# A nanobody against the Methanosarcina toxin RelE

The target is RelE from Methanosarcina, the toxin of a toxin–antitoxin addiction module. The site takes in two helical stretches and the neighboring strand near its N terminus.

Target sequence: MTDAYDLIFSDAFISSVKRIQKKDKKLYDSIKHKASEIVNNPYRYKNLRYDMSGLSRVHIGHFVLSFSIDEDTKTVTFEDFEHHDNAY

The starting binder, a 119-residue nanobody: EVQLQESGGGLVQAGGSLRLSCAASGRLLDWFNFGWFRQAPGKEREFVAEISWDGSSTYYADSVKGRFTISRDNAKNTVYLQMNSLKPEDTAVYYCAARLPGSSRYAYWGQGTQVTVSS

Co-folded model of the target and the binder:
Amino acid sequence: MTDAYDLIFSDAFISSVKRIQKKDKKLYDSIKHKASEIVNNPYRYKNLRYDMSGLSRVHIGHFVLSFSIDEDTKTVTFEDFEHHDNAY
Amino acid sequence: EVQLQESGGGLVQAGGSLRLSCAASGRLLDWFNFGWFRQAPGKEREFVAEISWDGSSTYYADSVKGRFTISRDNAKNTVYLQMNSLKPEDTAVYYCAARLPGSSRYAYWGQGTQVTVSS
């Protein structure tokens, strides 16, 4: 039925972005737009830094958006959004 | 993981009005554009209307402009399609759908509600 990627948000990701929504609307909107781009083409953002963990990472300012791609289920999961000092 | 449930379909006379509702549930619903599509028997599904994630922009197919109005109530997480001046050619199953604004593809779909416009 669906022939594109399904979308999952982890609890950690949701908690982080909701905190940002209260503090920084511009950053919150940037996360929305980046998430939209990722779902449309998950491989366009080639973050090779720690691909051994099975996670892809994209930088938004001083923050890192982490996501995984499951090709068997055609699912993108947004796993975390955190400051780069805590992500590495 | 957005779930969408349409309601409000039914039988209506030509020239009449009907309001469809789409109840959305899930998380981060304010991230999604919502749209209405329709599919008549033997035809391809066609775009009807879309409302942006913040409600600031609406878009309509030419065949429904001036007759249909899309709106959303974020407090109720519900999207509406007000259909006025209905014509027999508006007869179709109407689907609610959701997409992220950066994606050209609607990722979540409701099950549809039948609208039948009698002459």
């Amino acid at each position: 039925m669906t022939d594109a990627y399904d979308l999952i948000f982890s609890d950690a990701f949701i908690s982080s972005v909701k905190r940002i929504q209260k503090k920084d609307k511009k950053l919150y909107d940037s996360i929305k737009h980046k998430a939209s781009e990722i779902v449309n083409n998950p491989y366009r953002y080639k973050n090779l830094r720690y691909d051994m963990s099975g996670l892809s990472r994209v930088h938004i300012g001083h923050f890192v958006l982490s996501f995984s791609i499951d090709e068997d289920t055609k699912t993108v999961t947004f796993e975390d959004f955190e400051h780069h000092d805590n992500a590495y | 993981e957005v779930q969408l449930q349409e309601s409000g379909g039914g039988l209506v006379q030509a020239g009449g009005s009907l309001r469809l509702s789409c109840a959305a549930s899930g998380r981060l619903l304010d991230w999604f554009n919502f749209g209405w599509f329709r599919q008549a028997p033997g035809k391809e599904r066609e775009f009807v209307a879309e409302i942006s994630w913040d409600g600031s922009s609406t878009y309509y197919a030419d065949s429904v402009k001036g007759r249909f109005t899309i709106s959303r109530d974020n407090a109720k997480n519900t999207v509406y399609l007000q259909m006025n001046s209905l014509k027999p050619e508006d007869t179709a199953v109407y689907y609610c759908a959701a997409r992220l604004p950066g994606s050209s593809r609607y990722a979540y779909w409701g099950q549809g509600t039948q609208v039948t416009v009698s002459s």

Numbering runs sequentially along each chain, rather than by an antibody scheme. All structures and effects on binding here are computed, not measured. Each mutant is made from the incumbent, the best design so far, and compared with it.

## CDR1 and CDR3 across the site

The binder's L28, in CDR1, rests on the target's F9, I14 and V17. If we built L28Q, would it outbind the starting design? Probably not: it is predicted to bind far worse. No reliable pose emerges. Glutamine is close to leucine in size, so the likely trouble is a polar amide on a hydrophobic patch.

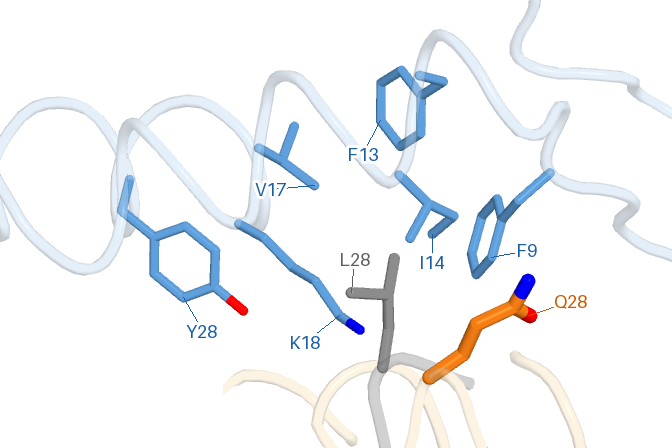
L28Q near the target's F9, I14 and V17, with the old side chain gray, the new one orange and target residues blue. Dashes in these pictures mark polar contacts in a single prediction; some don't hold up in repeat predictions, and the text doesn't count them.

The binder's W31 lies against the target's F9, F13, V17, Y28, I31, K32 and A35, and hydrogen-bonds to that Y28. True or false: W31I binds about as well as the incumbent? False; predicted binding is weaker. The model cannot place this mutant with confidence. Isoleucine is hydrophobic too, but it presumably fills too little of the pocket, and its side chain offers no hydrogen bond.

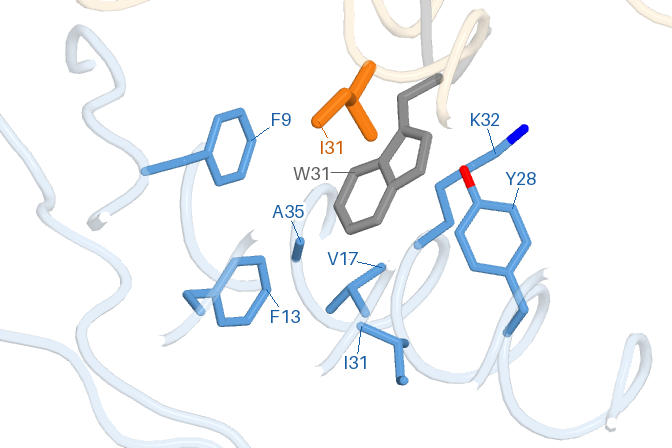
W31I among the target's F9, F13, V17, Y28 and I31.

In CDR3, S103 only grazes the target's S36 and N40. Does S103Q change the binder's hold? Not really, by the prediction. Glutamine reaches the target's V39, and the binder's R105 picks up the target's T2, while the binder's F32 leaves the target's F9. These small exchanges may cancel, and we keep the serine.

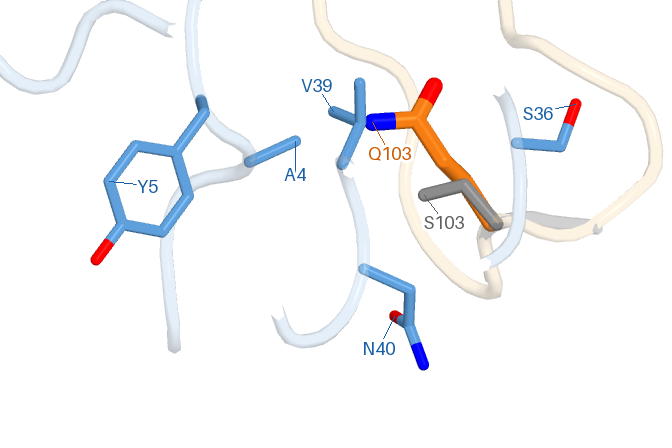
S103Q beside the target's S36, V39 and N40.

The binder's L100 sits on the target's L7, S36 and V39. Can we regard L100D as beneficial? No, it is predicted to be detrimental, and its pose is uncertain. Burying a carboxylate against mostly nonpolar groups means giving up water with little in return, which probably explains the loss.

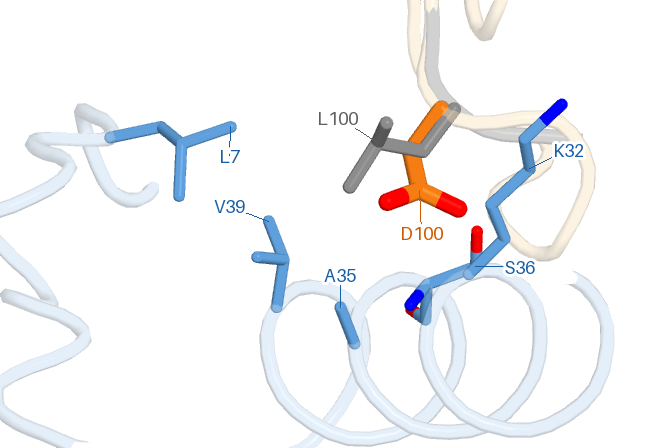
L100D, laid onto the earlier design's pose, near the target's L7, S36 and V39.

The binder's D30 hydrogen-bonds to the target's Y28 and holds the target's K32 by a salt bridge and a backbone hydrogen bond. Would D30Y beat the incumbent? Probably not; it is expected to fall short. No dependable pose results. Tyrosine has no charge to pair with the lysine, and its ring may be too bulky here.

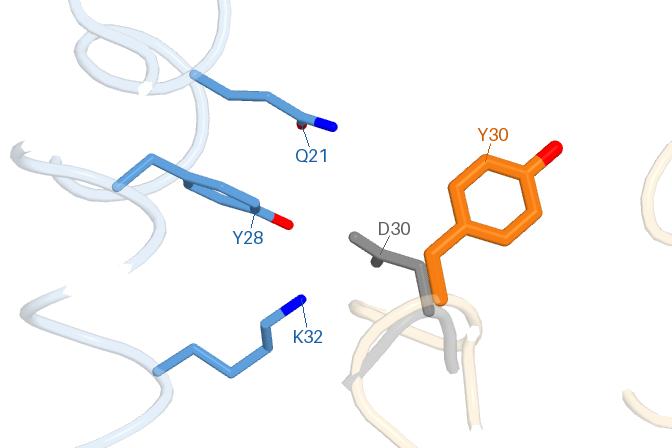
D30Y near the target's Q21, Y28 and K32.

## CDR3 between helix and strand

The binder's P101 makes only glancing contact with the target's S36. Is it true that P101L binds about equally? False; it is predicted to bind better and becomes the incumbent. Leucine settles against the target's K32 and S36, and covering the lysine's hydrocarbon stem may be what helps. That apparently outweighs the contacts lost by the binder's D30 (its backbone bond to the target's K32), F32 (with the target's F9) and L100 (with the target's V39).

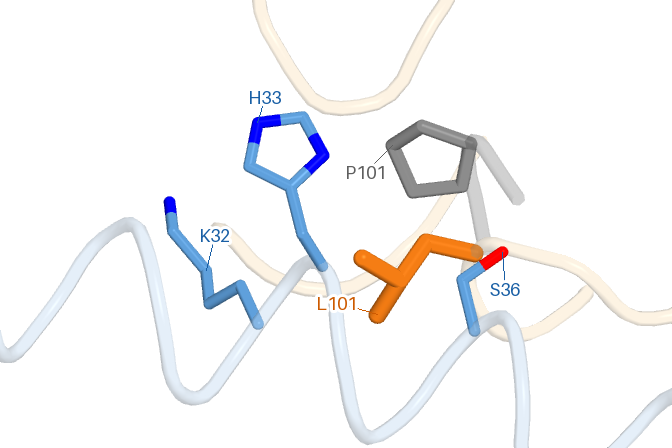
P101L beside the target's K32, H33 and S36.

The binder's S103 now brushes the target's A4, Y5, V39 and N40. If we swap in S103T, does the hold change? Not appreciably, in the model. Threonine leans on the target's S36 and N40, and the binder's D30 regains its backbone bond, but the binder's W53 leaves the target's H33. This position seems tolerant, and the incumbent stands.

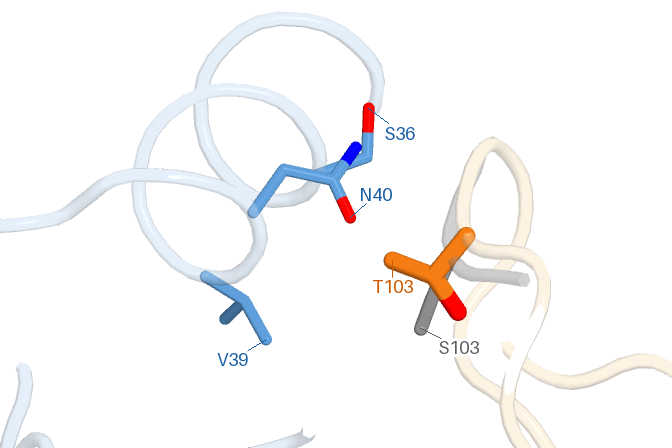
S103T near the target's S36, V39 and N40, with the old binder laid onto the new pose.

Now pair S103T with A107K, where the binder's alanine just skims the target's D6. Is the pair beneficial? Yes, it is predicted to be, and both substitutions carry forward. The binder's T103 meets the target's A4, while K107 hydrogen-bonds to the backbone of that A4 and forms a salt bridge with the target's D6, displacing the binder's R105 as its partner. Since S103T alone changes little, the lysine probably supplies the gain, although we never see it without the threonine.

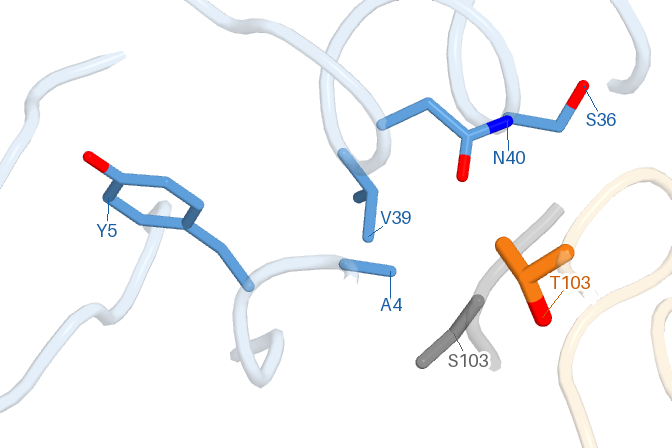
S103T, from the mutant that also carries A107K, near the target's A4, Y5 and V39.

## CDR1 and the CDR3 tip

The binder's L29 has no lasting contact with the target. Would L29I outdo the incumbent? Most likely, yes: predicted binding improves, and it takes over. Isoleucine makes no lasting contact either, but the pose shifts. The binder's W53 gains the target's H33, L100 the target's F9, and L101 the target's S36, while the binder's E1 and R27 give up contacts along the strand. The branched side chain may reshape CDR1, but its own contacts explain nothing.

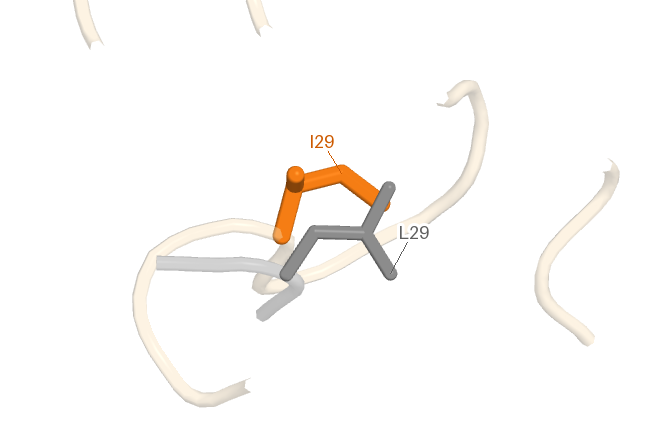
L29I, with no target residue close enough to draw.

Next come F32Y and S104T. The binder's F32 now has no stable target contact, and S104 lightly touches the target's A4. True or false: this mutant and the incumbent bind about equally? True, as computed. The tyrosine remains unengaged, and the threonine rests on the target's A4, seemingly too small a contact to matter. Neither is kept.

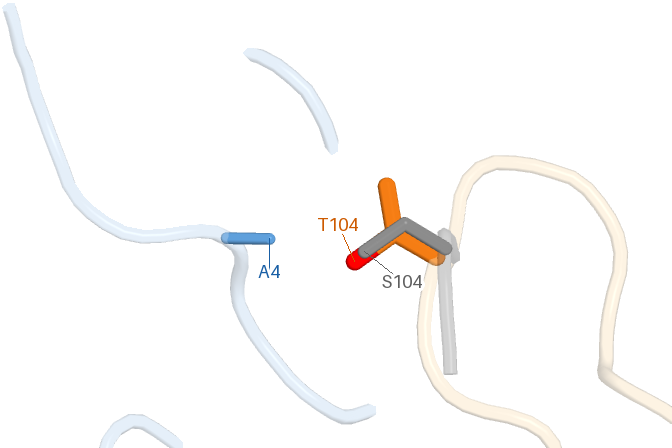
S104T, from the mutant that also carries F32Y, beside the target's A4.

Return to the binder's D30, bonded to the target's Y28 and K32 and now also nestled against that tyrosine. Does D30G alter the grip? Yes, the modelled grip is far weaker. Glycine hardly reaches the target's K32, the pose moves, and the binder's L28 loses the target's V17. New contacts elsewhere apparently cannot replace the salt bridge and hydrogen bonds.

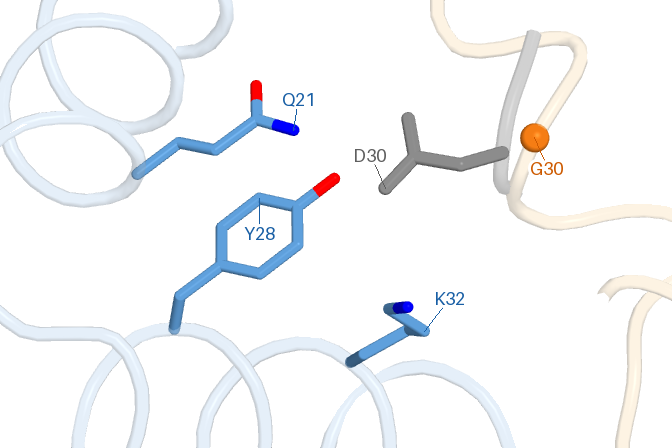
D30G near the target's Q21, Y28 and K32.

The binder's R27 forms a salt bridge with the target's D11 and lies on the target's I14, while L28 covers the target's F9, I14 and V17. Can R27W with L28Y be counted as helpful? No, the pair is predicted to hurt. In a shifted pose, the tryptophan contacts the target's I14 and K18 with no salt bridge, and the tyrosine keeps F9 and I14 but misses V17. Lost charge pairing or poorer fit could be responsible; we cannot separate them.

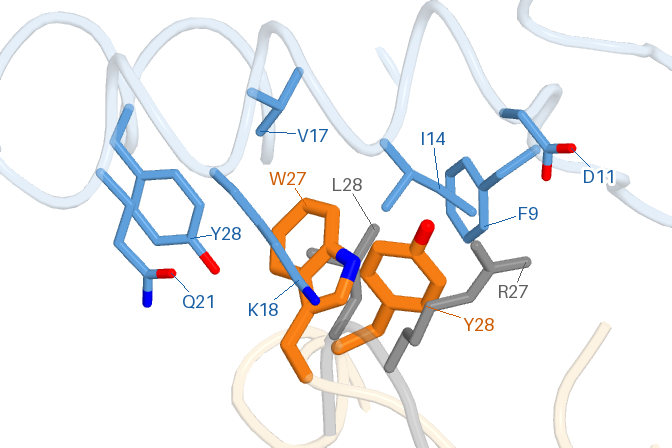
R27W and L28Y near the target's F9, D11, I14, V17 and K18.

Take F32Y alone, where the binder's phenylalanine has no persistent partner on the target. Would it beat the incumbent? Probably not; they are predicted to be even. The tyrosine finds no partner either, so its hydroxyl seems to add nothing, and F32 stays.

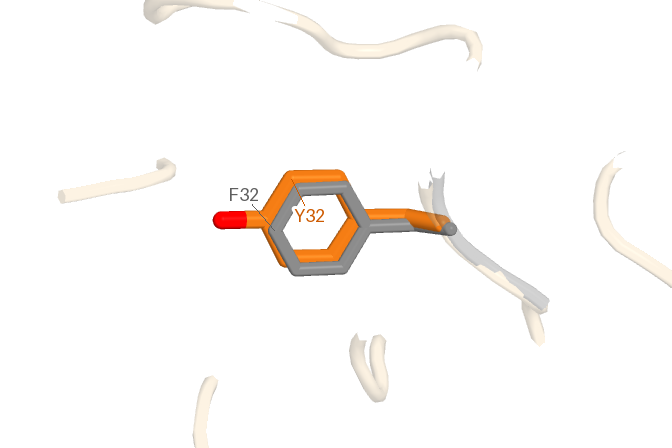
F32Y, with no target residue near enough to show.

D30K puts a positive charge where the binder's aspartate bonds to the target's Y28 and K32. Is it true that binding stays about equal? False; it is predicted to be far worse. The model finds no convincing pose. A lysine facing the target's lysine probably turns attraction into repulsion, though glycine shows that simply removing this side chain is already very costly.

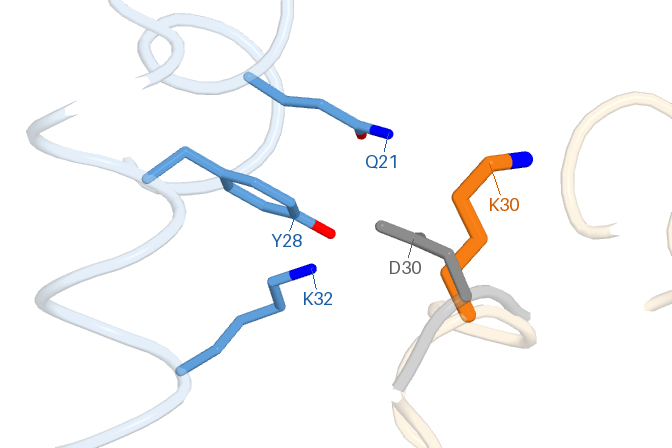
D30K near the target's Q21, Y28 and K32.

The binder's L101 lies along the target's K32, A35 and S36, and S104 grazes the target's A4. With L101M and S104K together, is the hold any different? Yes, it is expected to loosen. Methionine retains only the target's K32, the new lysine has no regular partner, and the binder's D30 loses its backbone bond. Reduced packing is a plausible cause, but either substitution could contribute.

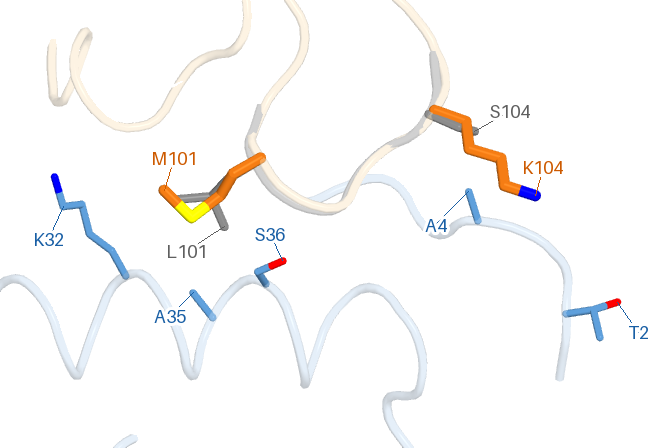
L101M and S104K near the target's A4, K32, A35 and S36.

## CDR2 at the target's helix

The binder's W53 covers the target's K32 and H33. Is W53S good for engagement? No, it is detrimental in the prediction. Serine keeps neither contact and the pose shifts, with the binder's D30, L100 and L101 each losing an interaction. The broad indole ring probably helps seat the neighboring loops as well as its own.

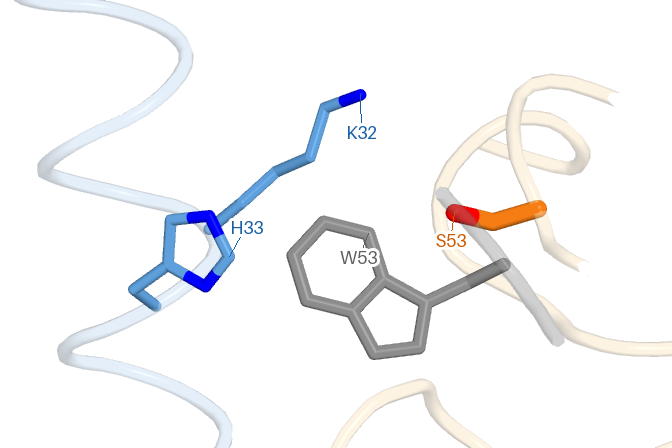
W53S beside the target's K32 and H33.

Next door, the binder's D54 only just reaches the target's H33. If D54G were built, would it bind better than the incumbent? Probably not; the model has it binding worse. Glycine has no sustained contact, and the binder's W53 comes away from the target's K32 and H33. The aspartate may matter chiefly by keeping CDR2 in a shape that presents the tryptophan.

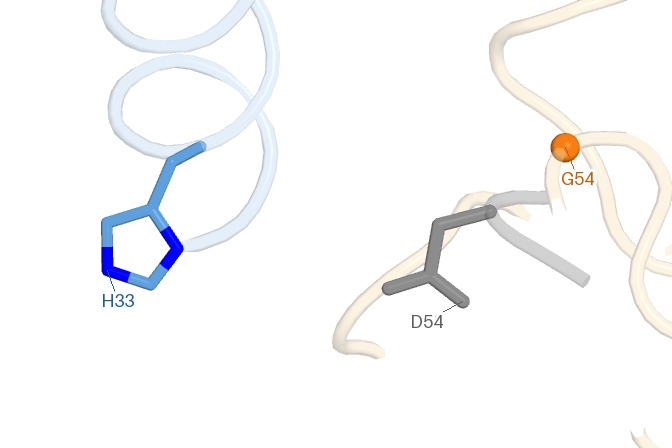
D54G near the target's H33.

## CDR1 and CDR3 around the same helix

Consider D30E with L100N. The binder's D30 bonds to the target's Y28 and K32, and L100 now rests on the target's L7 and F9. True or false: the pair leaves binding about the same? False; predicted binding is far worse. Glutamate hydrogen-bonds to the target's Q21 and Y28 but no longer holds K32. Asparagine stays on the target's L7 and bonds to its backbone, but loses F9. Either change could do the damage, and new hydrogen bonds are evidently no guarantee of a gain.

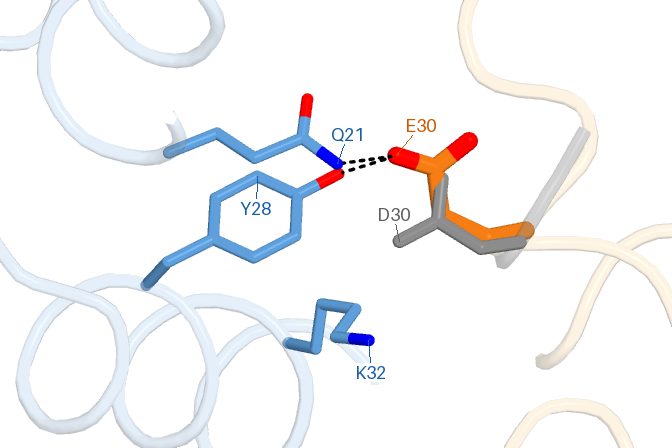
D30E, from the mutant that also carries L100N, near the target's Q21, Y28 and K32.

The binder's G102 passes lightly over the target's S36, V39 and N40. Does swapping in G102R change the hold? Yes, it is computed to weaken greatly. Arginine hydrogen-bonds to the target's H33 and makes a backbone bond with the target's S36, while the binder's W53 loses that histidine. The large side chain may compete with the tryptophan, or the loop may need glycine's flexibility.

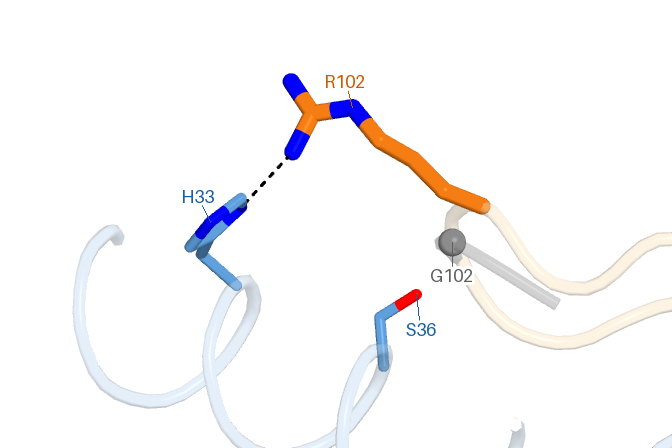
G102R near the target's H33 and S36, with the old binder laid onto the new pose.

## What RelE wants from a binder

The best design carries L29I, P101L, S103T and A107K: EVQLQESGGGLVQAGGSLRLSCAASGRLIDWFNFGWFRQAPGKEREFVAEISWDGSSTYYADSVKGRFTISRDNAKNTVYLQMNSLKPEDTAVYYCAARLLGTSRYKYWGQGTQVTVSS

It is predicted to bind far better than the start, with moderate confidence in the modelled interface. In this pose the binder's T103 rests on the target's D6, and the K107 salt bridge seen earlier is not among the main contacts.

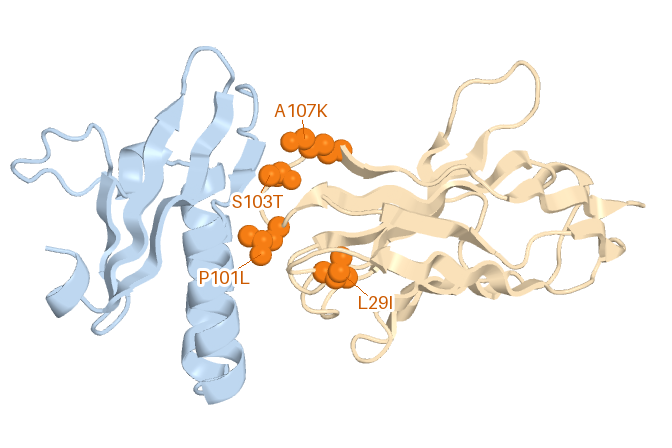
The final complex, with the target pale blue, the binder pale orange and the side chains that differ from the start as orange spheres.

The predictions favor a hydrophobic core of binder side chains: L28 on the target's F9, I14 and V17, W31 in the pocket between the helices, and L100 on the target's L7 and F9. They also favor surrounding the target's K32, with a short acid at binder position 30 to pair with its charge, and L101 and W53 to pack against it.

Less directly, they favor the binder's I29 and D54, perhaps for loop shape, and glycine over arginine at 102. Support for K107 near the target's D6, and for R27 opposite its D11, comes only from paired substitutions. Binder positions 32 and 103 tolerate the modest changes tried, as does 104 with threonine.

What the predictions disfavor is putting polar groups into the hydrophobic core, shrinking either interface tryptophan, crowding position 102, or giving up the aspartate that holds the target's K32.